# Design review: a minibinder against a Comamonadaceae GAF domain-containing protein

The starting design was a 63-residue minibinder that laid its second and third helices against a helical face of a GAF domain-containing protein from Comamonadaceae.

Target sequence: MRNVLHDLRKNLNMDVIFFSEIRDGKRMFKHVDTKPGCEVIATGGGSRLEESFCQCVLEGRLPQLVHDAAQHIKRAQLPPTPFPVGAHLSAPIVLTNGQVYGTLCCFSMTADPSLTEKDLKKLECVARVAARRIDDRLSKEREATIAQWQLQPIEEDAAKNWGSKLRRT

Starting design: SSFFRRIMANLSERILERIAEEGGNGEAEDILEFFKYMDDDDDDDYEFLFRLFAYFMRSYLSQ

Here is the predicted structure of the unmutated complex.
Amino acid sequence: MRNVLHDLRKNLNMDVIFFSEIRDGKRMFKHVDTKPGCEVIATGGGSRLEESFCQCVLEGRLPQLVHDAAQHIKRAQLPPTPFPVGAHLSAPIVLTNGQVYGTLCCFSMTADPSLTEKDLKKLECVARVAARRIDDRLSKEREATIAQWQLQPIEEDAAKNWGSKLRRT
Amino acid sequence: SSFFRRIMANLSERILERIAEEGGNGEAEDILEFFKYMDDDDDDDYEFLFRLFAYFMRSYLSQ
């Protein structure tokens, strides 16, 4: 994943690209790639900006392709940022069941009027491939759990694990 | 400037043949659909597409 994000960021000529997961109404930055000198966010953390801008896109207040965020501040009700944000691209990571797993986002500190719909399609392509890999991983995890359950002849270990959870009730 | 375009044209033909023989898994079709947005003289975009296949579609590259 990191090599894909690096190559995509360079191809788009952008300062920051990141992948975030939405879980239990919270956002977690899973992977971040930054141009040297533009390390304004990091994996495992994040700025309020990335959460807010990606949320604005998911809510339909900000388009997926933005040449200059400064021209959207009032209309989209963009939050204040500790660093400048100019160009911004966002693509939702949508699973086959329709669930939004997270977002793939890309931005620069300066405006970029050269961004095109093709640039957004590159980001969306990576988001779709990532979504299929996440679906496959979750399906494999489910199958492995079921197979382990069915192969246990008398599973004291499985009962022990579930027994501790049941005792909490 | 045409180097990655020729590589990707040949690779897309091989991938389409394999999908016709074996069926696809959706990932290859998603990446190949991006070809709709390519200009003939955009070799940086063809290089990106080749690298994307290298990361996700290694089985198609090894044949």

On binder helix 2, Glu27 and Asp30 formed salt bridges with target Arg133 and Arg132, respectively, while Phe34 and Tyr37 rested on a target patch comprising Lys118, Lys121 and Lys122. On helix 3, Asp45 paired with two of those lysines, and Phe48, Leu52, Tyr55 and Phe56 lined the target's N-terminal helix.

All structures and binding effects here were computed and would need confirming by experiment.

## 1. F34N

With F34N, the modelled interface deteriorated. Binder Phe34 had lain against the target's lysine patch, and the asparagine candidate could not be placed reliably. A short polar amide probably made a poor partner for the lysines' hydrocarbon stems.

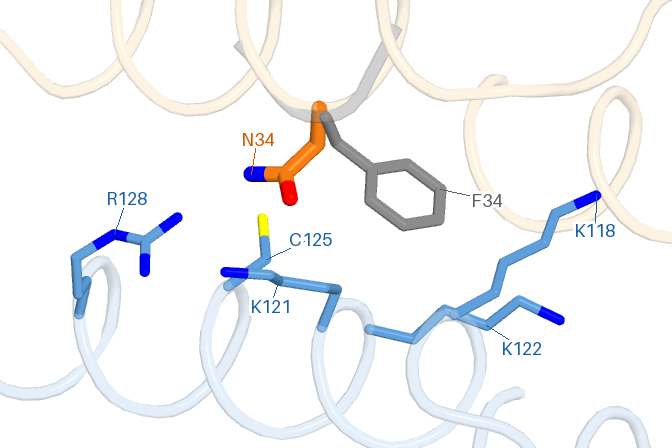
F34N beside target Lys118, Lys121 and Lys122, with the old side chain gray, the new one orange and target residues blue. Throughout, dashed lines are the polar contacts of just the one model drawn; a bond that most other predictions lack is treated as absent in the text.

## 2. L52I

L52I was predicted to be neutral and was not kept. Either isomer touched target Val4, suggesting some tolerance of side-chain shape, although binder Asp44 lost its backbone hydrogen bond to target Asn11.

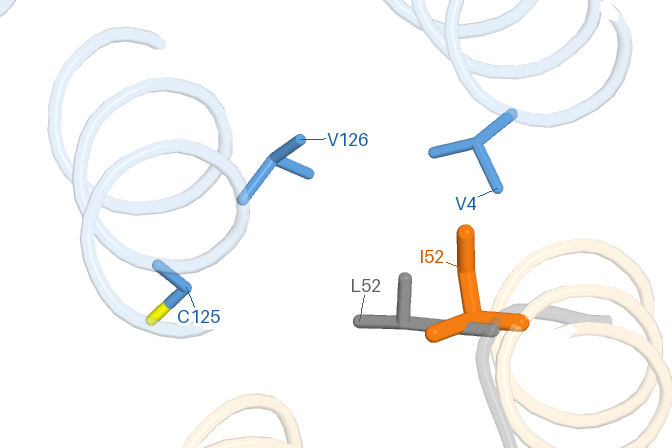
L52I with target Val4, Cys125 and Val126.

## 3. L52T and F56Y

Together, L52T and F56Y underperformed the starting design in silico. Both original residues had contacted target Val4, with Phe56 also reaching Val129 and Arg133, but this candidate had no dependable pose. Hydroxyl groups may have been unwelcome among those valines, though neither mutation was tested alone.

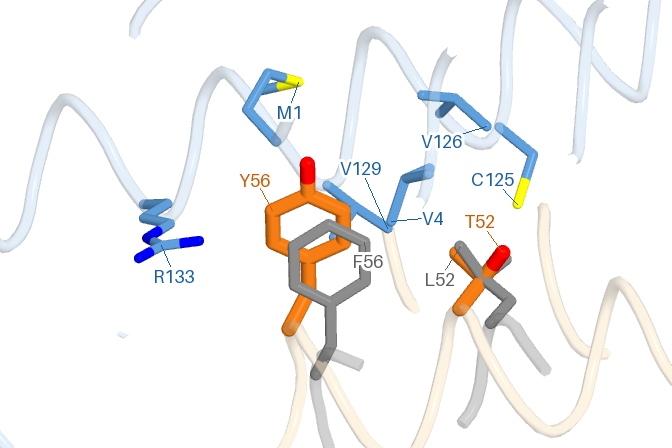
L52T and F56Y near target Val4, Val129 and Arg133.

## 4. F34L

F34L improved the modelled interface, and this candidate became the working design. Leucine kept the contacts with target Lys121 and Lys122 and exchanged Lys118 for Cys125. Binder Met38 now reached target Lys122 and binder Leu52 reached Val126, although binder Arg51 lost its salt bridge to Asp7. A smaller nonpolar side chain may have let the neighbouring residues settle closer.

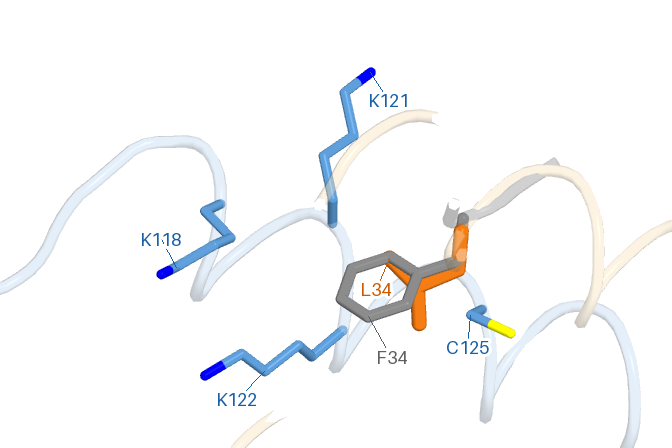
F34L among target Lys118, Lys121, Lys122 and Cys125.

## 5. L34I

The L34I candidate scored below the working design. Isoleucine held target Cys125 but lost Lys121 and Lys122, while a backbone hydrogen bond to target Arg132 passed from binder Gly26 to Asn25. Branching nearer the backbone apparently suited this site less well than leucine's shape.

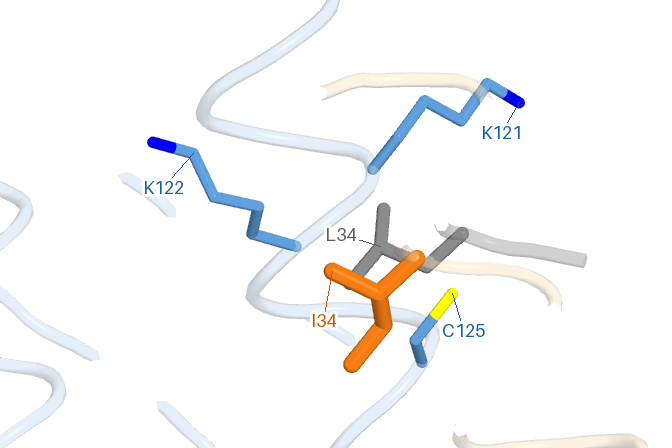
L34I with target Lys121, Lys122 and Cys125.

## 6. L34P

L34P was predicted to be deleterious, so Leu34 stayed. Proline likewise retained only target Cys125, and binder Met38 came away from target Lys122. With little reach and no backbone amide hydrogen, proline may have both thinned the packing and strained helix 2.

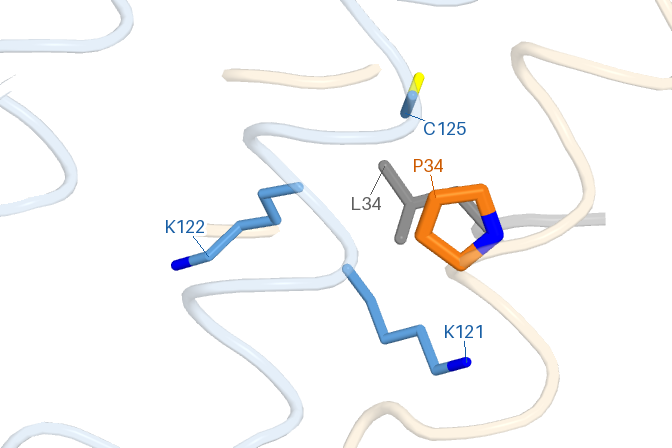
L34P beside target Lys121, Lys122 and Cys125.

## 7. M38L and D40G

The candidate carrying M38L and D40G outperformed the working design in silico, and both mutations were carried forward. Binder residue 38 switched from target Lys122 to Lys118, and binder Phe48 gained target Val126. Loop residue 40 had no lasting contact in either form. Leucine packing or a more flexible loop could have helped, but their effects were not separated.

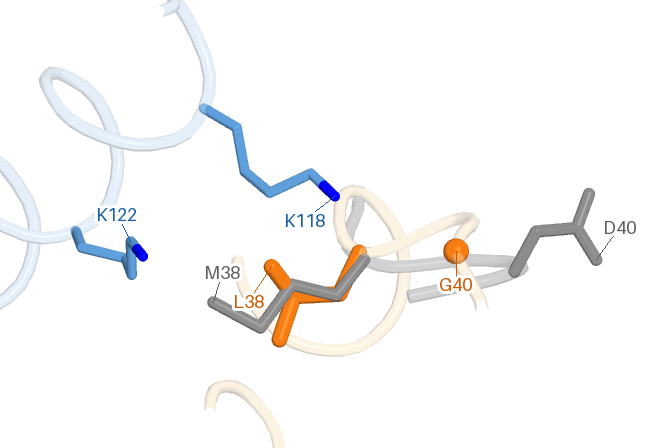
M38L and D40G with target Lys118 and Lys122.

## 8. F48T

The modelled interface deteriorated sharply with F48T. The phenyl ring had spanned target Asp7, Leu8, Asn11, Lys122 and Val126, whereas threonine reached only Asn11. The binder shifted, its Glu33 gaining a salt bridge to target Arg128 while its Leu34 and Leu38 each lost a lysine contact. This suggested that Phe48 anchored the pose across two target helices.

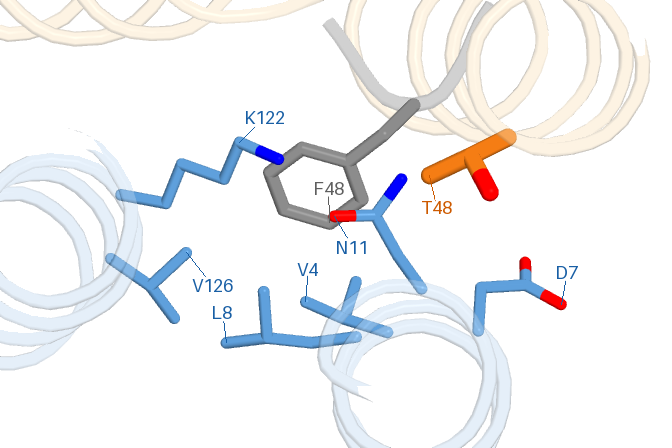
F48T among target Asp7, Leu8, Asn11, Lys122 and Val126.

## 9. F56N

F56N underperformed in silico. Asparagine still touched and hydrogen-bonded to target Arg133 but gave up the ring's contacts with Val4 and Val129, and binder Leu52 lost target Val126. Reduced nonpolar coverage of these valines was the likely cost.

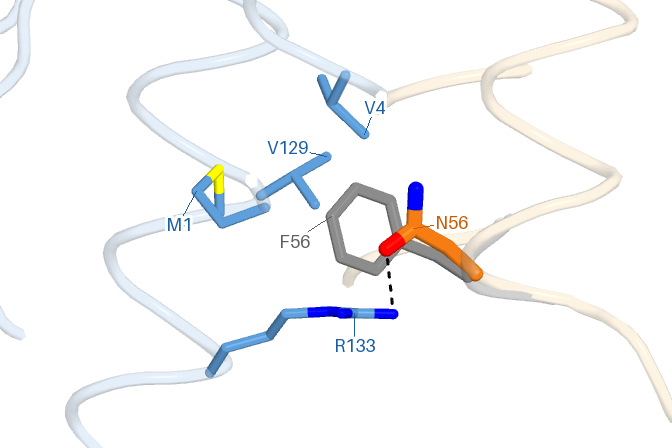
F56N near target Val4, Val129 and Arg133.

## 10. Y55N

Y55N was predicted to be beneficial and joined the working design. By this stage, binder Tyr55 lay against target Met1 and Val4 and hydrogen-bonded to the Met1 backbone. Asparagine kept Val4 and bonded to Arg133 instead, perhaps a steadier partner than the chain's end. Binder Ile31 gained target Val129 and binder Leu38 gained Lys122, while other contacts lapsed, including that of binder Phe48 with Val126.

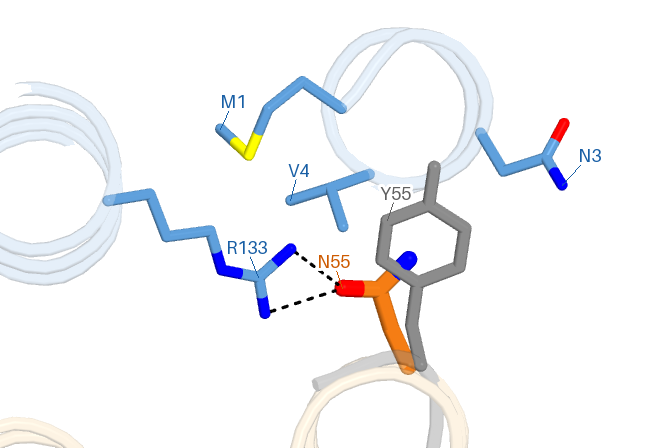
Y55N with target Met1, Val4 and Arg133.

## 11. D43E and F48W

Combining D43E with F48W gave a candidate that scored below the working design. Binder residue 43 made no consistent contact before or after, while tryptophan kept all of Phe48's partners and added target Val126. The contacts therefore did not explain the decline.

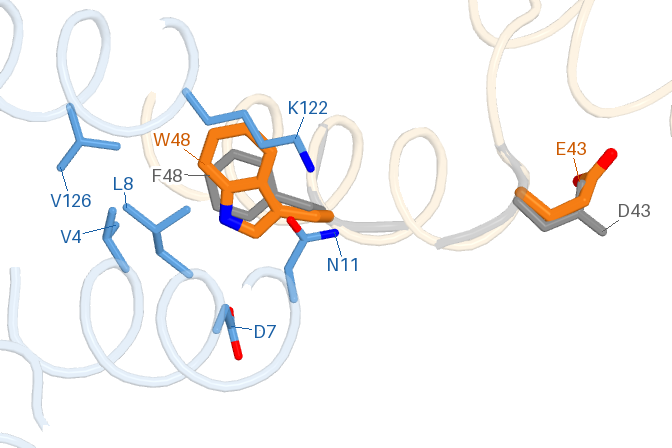
D43E and F48W with target Asp7, Leu8, Asn11, Lys122 and Val126.

## 12. Y37W and L52I

Y37W paired with L52I was predicted to be deleterious. Binder residue 37 kept target Lys121 but lost Lys118, and residue 52 left Val4, only grazing Cys125 and Val126. The earlier neutrality of L52I pointed toward the bulky tryptophan, but only tentatively, since the surrounding design had changed.

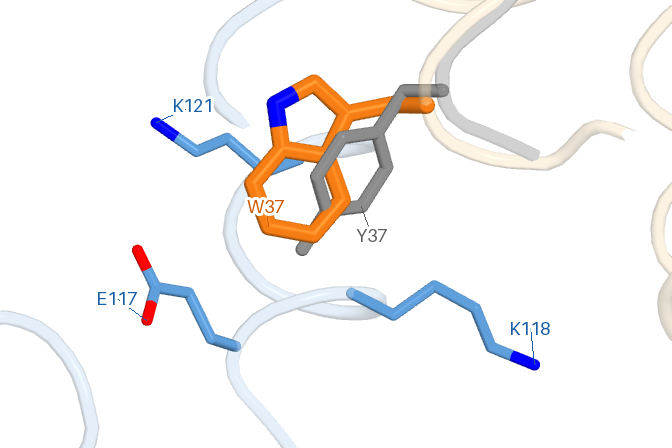
Y37W beside target Glu117, Lys118 and Lys121.

## 13. G26E

G26E scored about level with the working design and was not adopted. Glutamate replaced glycine's backbone hydrogen bond to target Arg132 with packing and a salt bridge to the same residue, seemingly an even trade.

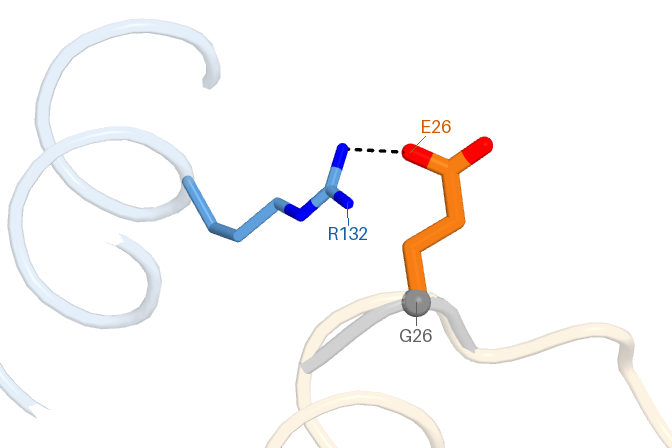
G26E next to target Arg132.

## 14. Y37A and F48R

With Y37A and F48R, the candidate scored far below the working design. No reliable pose emerged once the aromatic rings facing the target's lysine patch and Leu8 region were both gone. Alanine probably covered too little, and arginine would have brought positive charge near target Leu8 and Lys122, but their shares of the loss were unknown.

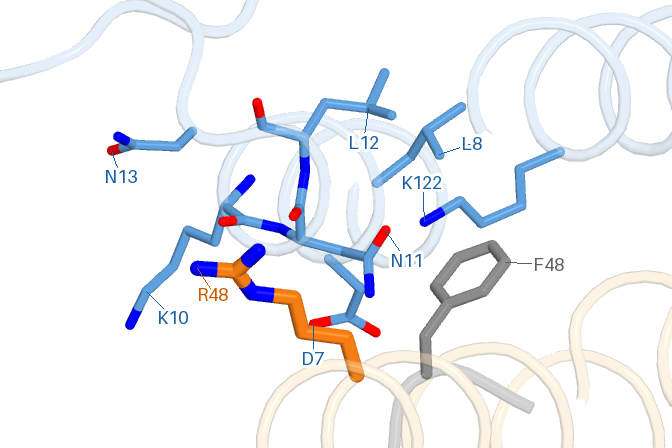
F48R laid onto the earlier design's pose, near target Asp7, Leu8, Asn11 and Lys122.

## 15. F4E

F4E left the modelled interface essentially unchanged and was not retained. Neither side chain at this position on binder helix 1 engaged the target steadily, which plausibly explained why so large a chemical change mattered so little.

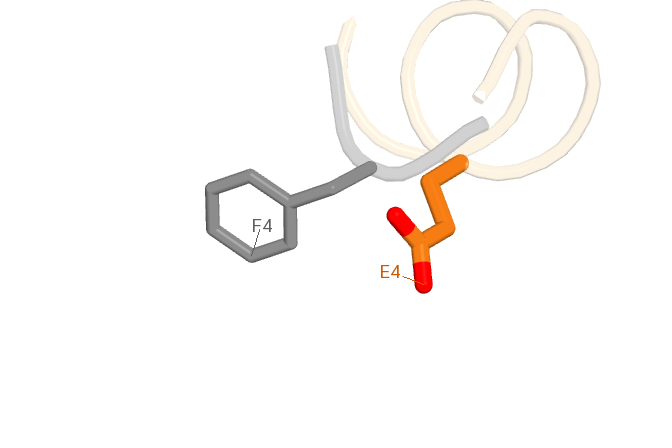
F4E with the old binder laid onto the new pose and no target residue close enough to draw.

## 16. Y37L and N55F

The Y37L and N55F candidate underperformed by a wide margin in silico. Binder residue 37 again lost target Lys118. Phe55 touched target Met1, Val4 and Arg133 but could not supply asparagine's hydrogen bond, and the Ile31 and Leu38 contacts gained with Y55N disappeared. Either mutation, or both, could have been responsible.

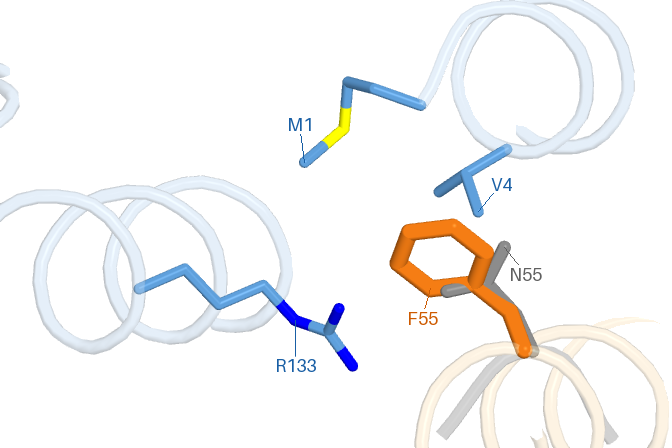
N55F with target Met1, Val4 and Arg133.

## The final design and what the target favored

The best design carried F34L, M38L, D40G and Y55N. It scored far above the start, and its interface was predicted with confidence.

Final design: SSFFRRIMANLSERILERIAEEGGNGEAEDILELFKYLDGDDDDDYEFLFRLFANFMRSYLSQ

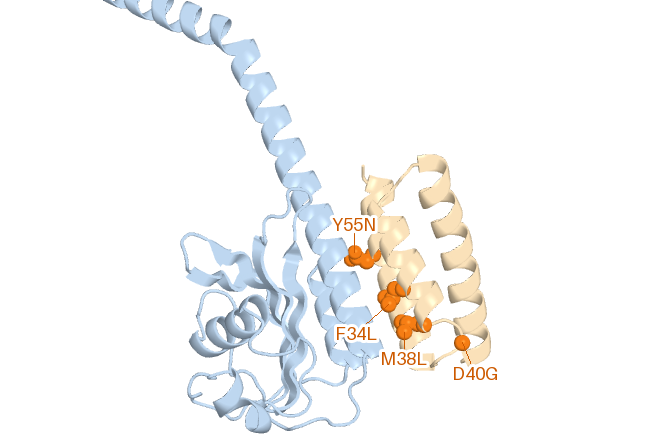
The final complex, with the target pale blue, the binder pale orange and side chains that differ from the start as orange spheres.

On binder helix 2, the predictions favored nonpolar packing against the target's lysine patch and Cys125. Leucine at 34 did better than phenylalanine, isoleucine, proline or asparagine. Leu38 was supported only together with Gly40, and Tyr37 appeared worth keeping, though it was replaced only in paired mutations. Acidic binder residues flanked this packing, with Glu27 and Asp30 facing target arginines and Asp45 facing lysines, but none of the three was varied.

On helix 3, the predictions favored phenylalanine at 48 to bridge the target's helices, an aliphatic residue at 52 against target Val4, and a small hydrogen-bonding asparagine at 55 toward target Arg133. Phenylalanine was preferred to asparagine at 56, although it was not among the final contacts. The computed results argued against making positions 34, 48 or 56 small and polar, and against assuming that a larger ring or an extra salt bridge would help.